Mutating an antibody Fv against a Bacillota transcriptional regulator

The target is a transcriptional regulator from Bacillota, possibly one domain of it: MHYLPAEERADVFAGYQRYTRDGGLHVFNVFVQKPFIAPPPENEPFAYPWHSGELLALYRDWLIRDSAEVVFDCNSSGVPHQHAMAKIAAQKVGG

The starting Fv, with VH and VL each numbered sequentially: VH: QVQLRESGPGLVKPSQTLSLTCTVSGDSISGGDYAWNWIRQRPGRGLEWIGYIFYNGNTHYNPSLRSRIAISLETAKNQLSLRLSSVSAADTAIYYCARSDSFFFIIADNDGLEFWGQGTLVTVSS VL: DIQMTQSPSSLSASVGDRVTITCRASHNIGIFLNWYQQKPGKAPKLLIYAADNLHSGVPSRFSGSGSRTDFTLTISSLQPEDFAAYYCQQSSDMTLTFGQGTRLEIK

Predicted starting complex, target first:
């Protein structure tokens, strides 16, 4: 449902980041594109996968408390498949 | 504010299927990219995560219970359900539903189970 | 699966004591560790998220610390209302797991 074309990401995230209090935490996930992960079934609800590292680049001025990429199994469409996911915990450090 | 409430039969006989419903009010289960969880607590024991479901029907289950679990959404009623098959006395527990916020491009300050139902006791007995 | 082991399983303490509960993960979970308080007959309540952040409305006597595999919940000056069970829970993996719990009794 929530998906974001690459050219809009910088502005949208700058907005979220601007309105976050000093010391505030952003925790979330995005799907990332990987050559070893087959494309998802066409009825999956995301259109704009991320490239590895894009998420970290958007938070370069924040303290990265943690980040990871994982692969997980998915069965939402009734067709077994996998996703790669990037997870981040970033903290705004005053500024 | 979102509120969750579990309901179900209270008593289930061994070998039957336990069926529970969680009714969500104050928000829509289809309005965001939240995870809707089931958790249980056996008498005198700790918390055990059962599984979660997203608005699009995607599920992830506790591997130890996976073969017996089905979690589904009824979006028209703003409800989620749990079915646990082939129950025994070991499935006697208080069952909770709960919402977690951090998934699929929801920027949240935490990924914890912030909103819980009151819980409903299910007893498996002859 | 990521196993979470809490220590101790139970303890007794007096009002005003400093209490420490530990949680160990079988795998590196970074800071993706939450703490819950559960009073008798009630649903669990989120206390701490992301290892060391207090949830809204939680008294400042509660604090969390740790990263990777070793985590600690501390109550700096125990109050009578802190009698409860405490649970850690990892959210690093898509499969969520809880520690087995710690029961805190007030002397």

All structures and binding effects here are computed, and would need experiments to confirm them.

1. The first candidate carries VL S92L and D93N in CDR-L3, where neither original residue holds a steady target contact. Computed binding goes up, and this becomes the template for further mutations. VL Leu92 only grazes target Ala68 and Lys87, and VL Asn93 stays free. The benefit may be indirect, since VL Ile31 now packs against target Asp66, and VL Phe32 against target Ile88.

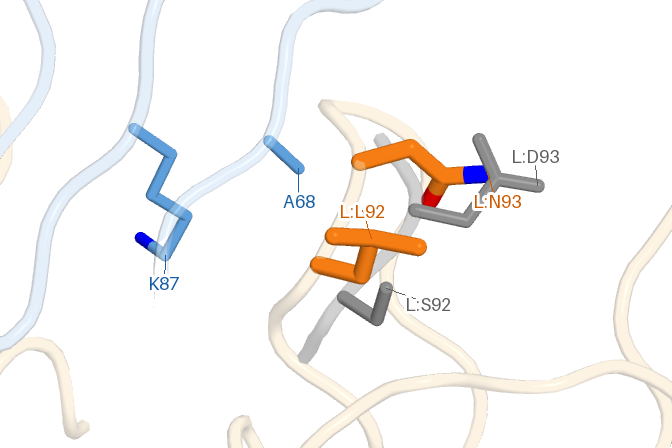
VL S92L and D93N with target Ala68 and Lys87, showing old side chains in gray, new ones in orange and target residues in blue. Only one of the repeated predictions is pictured each time, with dashes for its possible hydrogen bonds; the text goes by what most predictions agree on, which may be fewer bonds.

2. VL F32P replaces a CDR-L1 ring lying against target Val27, Asp66, Lys87, Ile88 and Ala89, while VL Y49R replaces a framework tyrosine on target Leu25. The pair ranks far worse, and the Fv can no longer be placed reliably. Lost aromatic packing is a plausible cause.

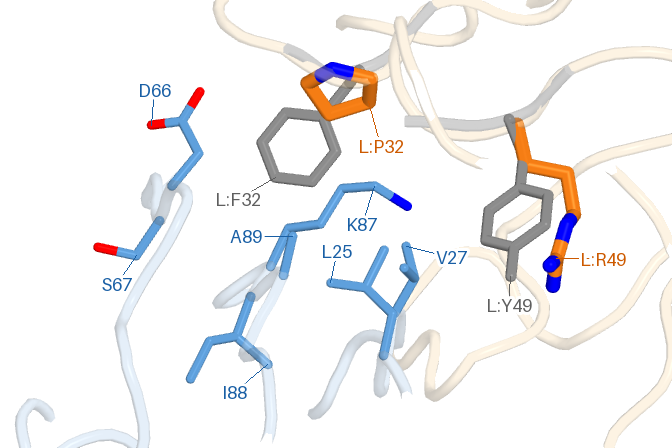
VL F32P and Y49R laid onto the template's pose, with target Leu25, Val27, Asp66 and Lys87.

3. In CDR-H3, VH I106F alters a residue touching target Met1, Phe13, Tyr16 and Phe28, and VH A108G one skimming target Leu25, His26 and Val27. The predicted effect is neutral, so the template stays. VH Phe106 just brushes target Val27 and Phe28, while VH Gly108 hydrogen-bonds to that valine, backbone to backbone, perhaps offsetting the lost packing.

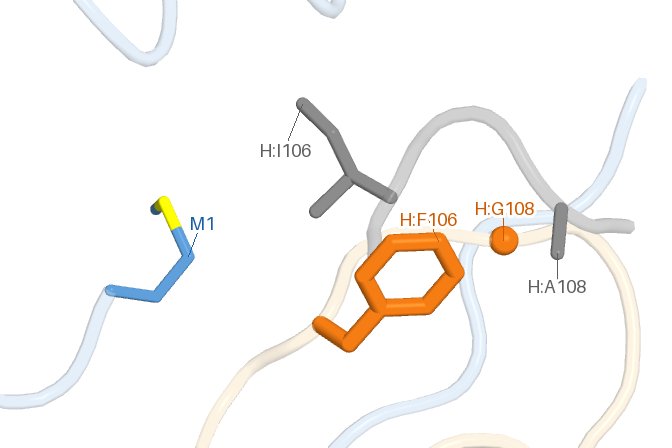
VH I106F and A108G near target Met1, with the template laid onto the new pose.

4. VH A108Q lengthens that same lightly engaged alanine. Computed binding is essentially unchanged. The glutamine scarcely reaches target Leu25 and His26, suggesting that this side chain contributes little.

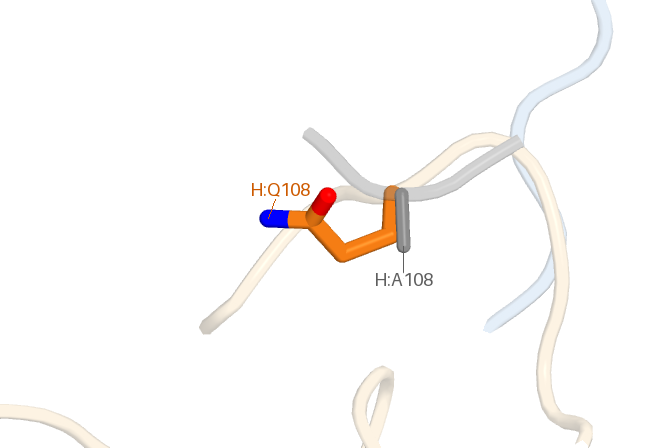
VH A108Q, with no target residue near enough to draw.

5. VL F32Q puts a polar amide in place of the ring spanning target Val27, Asp66 and Lys87 to Ala89. It is predicted to be severely damaging, and no dependable binding mode emerges. Glutamine probably cannot replace the ring's broad nonpolar face.

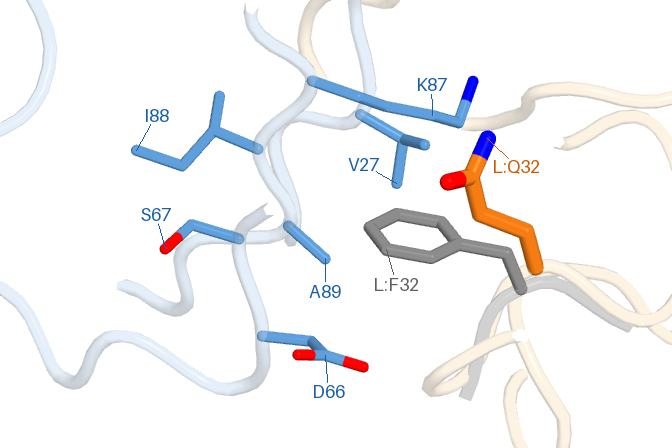
VL F32Q laid onto the template's pose, among target Val27, Asp66, Lys87 and Ala89.

6. VH D33L removes a CDR-H1 aspartate hydrogen-bonded to the backbone of target Met1. VH N58Q extends a CDR-H2 asparagine that touches target Cys74 and hydrogen-bonds to Ser76. Together they are predicted to be tolerated, without gain. VH Leu33 disengages and VH Gln58 simply rests on target Ser76, so both hydrogen bonds look dispensable.

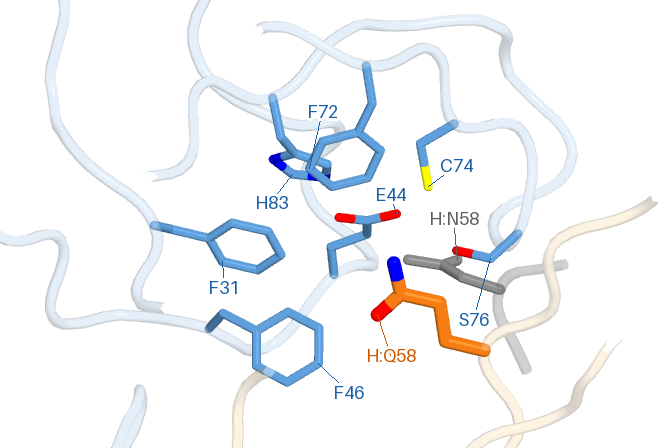
VH N58Q with target residues including Phe72, Cys74 and Ser76.

7. VH F103L and D111G both sit in CDR-H3, where the phenylalanine pairs backbones with target Asn29, and the aspartate contacts target Val27 and forms a salt bridge with Lys87. Computed binding goes down. VH Leu103 keeps a backbone hydrogen bond to target Asn29, but VH Gly111 holds nothing, making the lost charge pair a likely contributor.

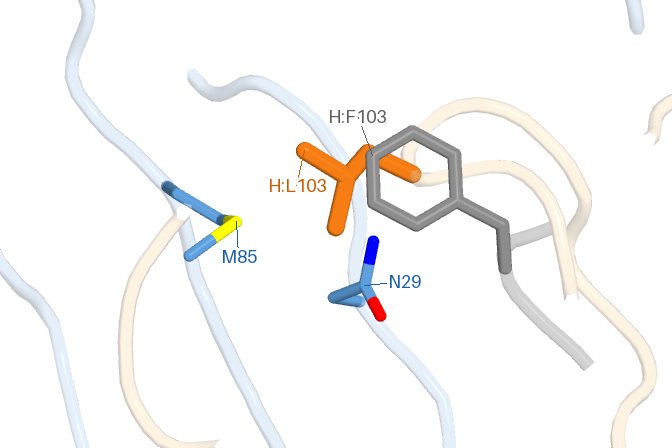
VH F103L with target Asn29 and Met85, the template laid onto the new pose.

8. VH D33T and F103D change the residues bonded to the backbones of target Met1 and Asn29, respectively. This candidate ranks worse. VH Thr33 makes no lasting contact, and VH Asp103 hardly meets target Asn29. Since candidate 6 tolerates losing VH Asp33, suspicion falls on trading a ring for a charge.

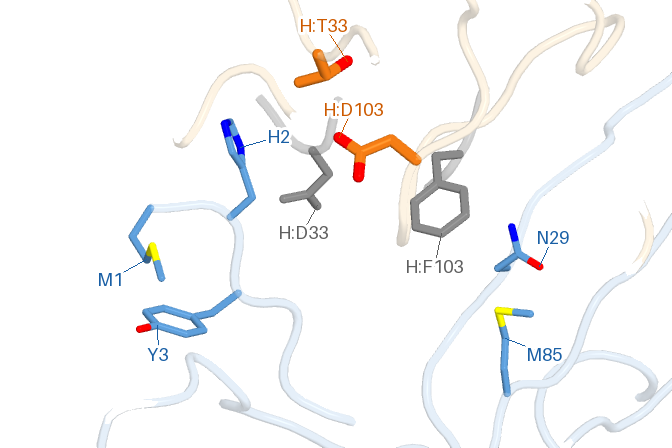
VH D33T and F103D with target Met1, His2, Tyr3, Asn29 and Met85.

9. In CDR-H2, VH F54Y changes a residue without steady contacts, and VH T59E one that brushes target Ser76. The pair is predicted to be neutral. VH Tyr54 remains unengaged and VH Glu59 settles against target Ser76, a contact that apparently adds little.

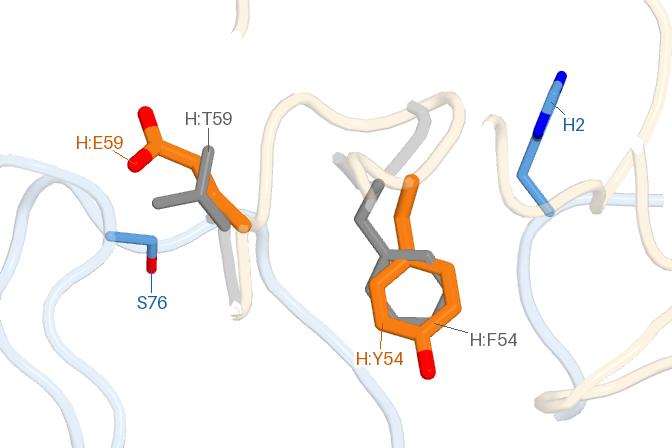
VH F54Y and T59E with target His2 and Ser76.

10. VL N53T changes a CDR-L2 residue at the fringe of target Leu25 and Arg65. The predicted effect is positive, and the template takes it up. Threonine touches the same residues just as lightly, so its own contacts do not explain the gain. Elsewhere, VL Ile31 picks up target Ala89, while VH Phe104 loses packing against target Asn29 and Met85.

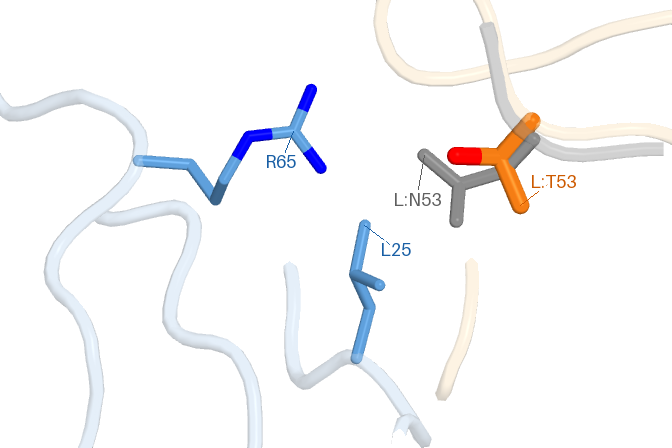
VL N53T with target Leu25 and Arg65.

11. VH Y55F strips the hydroxyl from a CDR-H2 tyrosine that packs against and hydrogen-bonds to target His2. VH F103N replaces a ring now only grazing target Asn29. The combination is predicted to be deleterious. VH Phe55 keeps the packing without the bond, while VH Asn103 bonds to the backbones of target Val27 and Asn29. These bonds apparently cannot make up for the missing hydroxyl, ring or both.

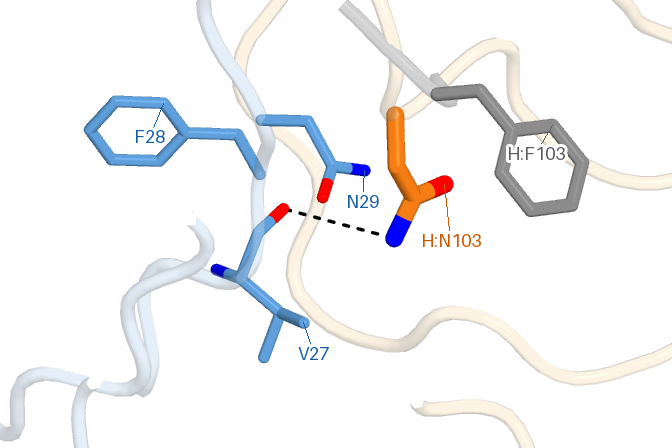
VH F103N with target Val27, Phe28 and Asn29.

12. VH F104H replaces a CDR-H3 residue that rests on target Phe31 and Phe46 and bonds through its backbone to Asn29. VL T95P changes a noncontacting CDR-L3 position. The candidate ranks better and becomes the template. VH His104 only skims target Met1 and Asn29, and VL Pro95 stays off the target, but VL Asn93 now meets target Val70 and hydrogen-bonds to the backbone of Val71. Proline may stiffen the loop in a useful shape, though neither mutation is tested alone.

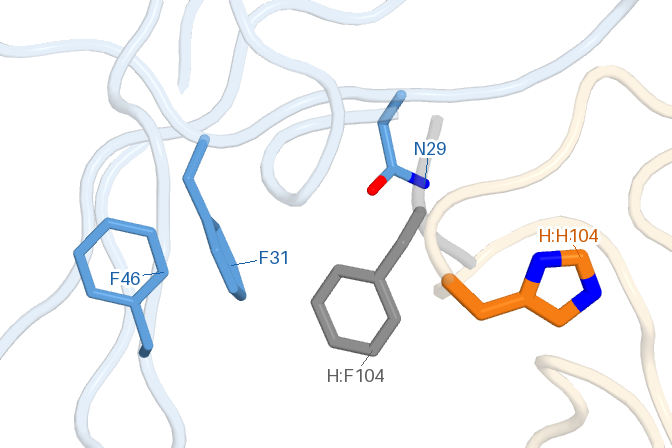
VH F104H with target Asn29, Phe31 and Phe46.

13. VL F32L offers an aliphatic side chain to target Val27, Asp66 and Lys87 to Ala89 instead of the ring. Computed binding drops sharply, leaving no trustworthy pose. With leucine faring like glutamine, the site seems to need phenylalanine's size and flatness beyond mere hydrophobicity.

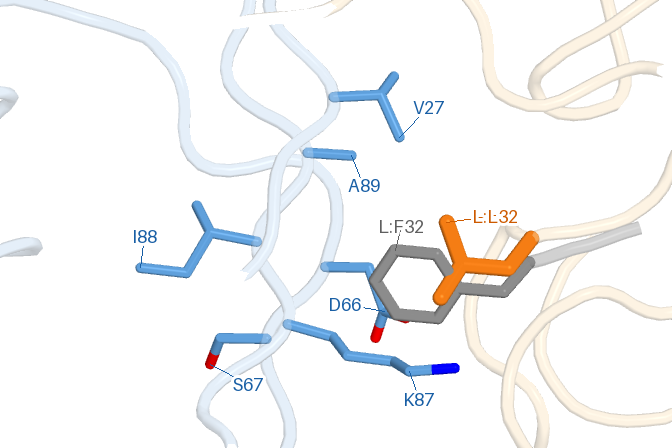
VL F32L among target Val27, Asp66, Lys87 and Ala89.

14. VL I31L reshapes a CDR-L1 residue lying on target Arg65, Asp66 and Ala89, and VL D52F replaces the CDR-L2 salt-bridge partner of target Arg65. The predicted effect is strongly negative. VL Leu31 retains its backbone bond to target Asp66 but loses Ala89, and VL Phe52 merely brushes the arginine. The broken salt bridge is the likelier cause, though it is not isolated.

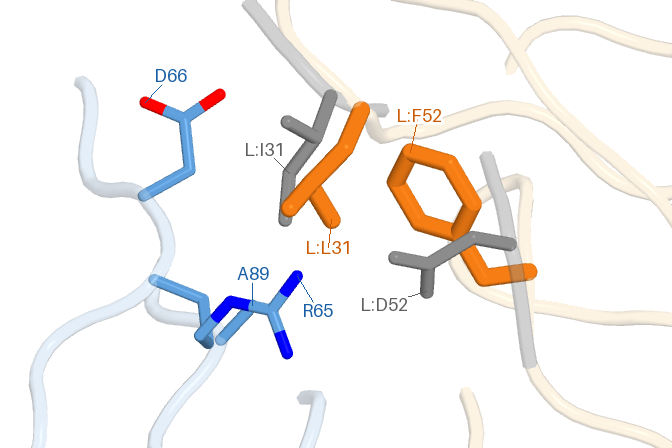
VL I31L and D52F with target Arg65, Asp66 and Ala89.

15. VL Y49K replaces the tyrosine on target Leu25 and Val27, and VL N93R the asparagine at target Val70 and Val71. This ranks much worse. The pose shifts, VL Lys49 loses contact, and VL Arg93 touches target Val70 without the bond to Val71. Positive charges probably suit these nonpolar patches poorly.

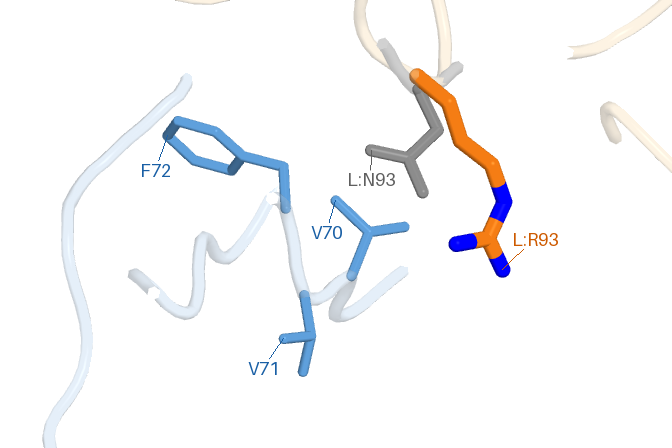
VL N93R with target Val70, Val71 and Phe72.

16. In CDR-L3, VL L92A trims a side chain on target Val70, and VL M94F enlarges one on target Phe72. Computed binding falls steeply. VL Ala92 barely reaches target Val70, Met85 and Lys87, whereas VL Phe94 keeps target Phe72 and adds Met85. Lost leucine packing or an awkward fit of the rigid ring could be responsible.

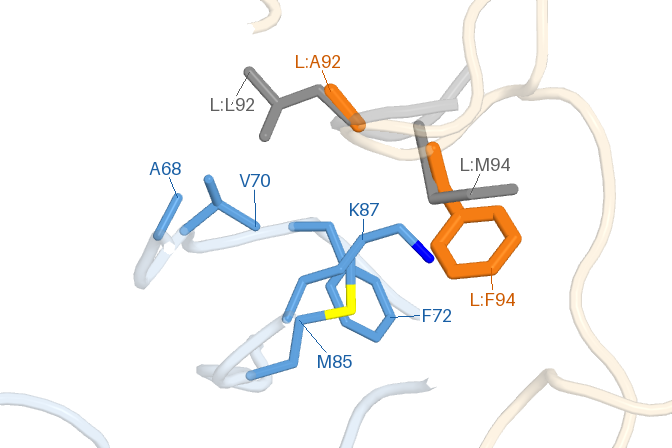
VL L92A and M94F with target Val70, Phe72, Met85 and Lys87.

17. VH D111L removes the charge paired with target Lys87, and VL G30H adds a side chain to a CDR-L1 glycine grazing target Asp66. The pair is predicted to be highly deleterious. VL His30 hydrogen-bonds to target Asp66 and contacts Ala68, but VH Leu111 disengages and VH Ile107 loses target Phe13, His26 and Phe28. As in candidate 7, the missing salt bridge is suspect, though replacing glycine could also strain CDR-L1.

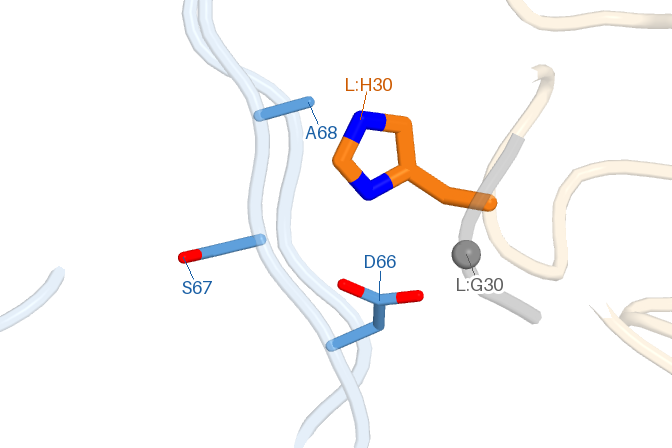
VL G30H with target Asp66, Ser67 and Ala68.

The best design is candidate 12, whose predicted binding ranks far above the start. It carries VH F104H with VL N53T, S92L, D93N and T95P: VH: QVQLRESGPGLVKPSQTLSLTCTVSGDSISGGDYAWNWIRQRPGRGLEWIGYIFYNGNTHYNPSLRSRIAISLETAKNQLSLRLSSVSAADTAIYYCARSDSFHFIIADNDGLEFWGQGTLVTVSS VL: DIQMTQSPSSLSASVGDRVTITCRASHNIGIFLNWYQQKPGKAPKLLIYAADTLHSGVPSRFSGSGSRTDFTLTISSLQPEDFAAYYCQQSLNMPLTFGQGTRLEIK

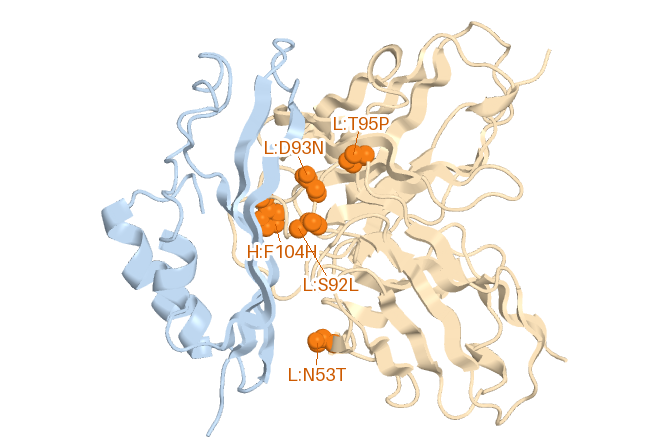
The final complex, with the target pale blue, the Fv pale orange and side chains that differ from the start as orange spheres.

The predictions most clearly favor phenylalanine at VL 32, over target Val27, Asp66 and Lys87 to Ala89. Paired mutations also support aspartates at VH 111 and VL 52, facing target Lys87 and Arg65, along with VL Ile31 and aromatic rings at VL 49 and VH 103. In the modelled complex, VH Ile107 supplies nonpolar packing against target Phe13, Tyr16, His26 and Phe28, while VL Leu92, Asn93 and Met94 line target Val70 to Phe72, perhaps steadied by VL Pro95.

There appears to be room for variation at VH 33, 54, 58, 59, 106 and 108. The predictions argue against shrinking VL Phe32, neutralizing either salt bridge, or placing positive charges at VL 49 and 93 together, and a new contact nearby is no assurance of making up such a loss.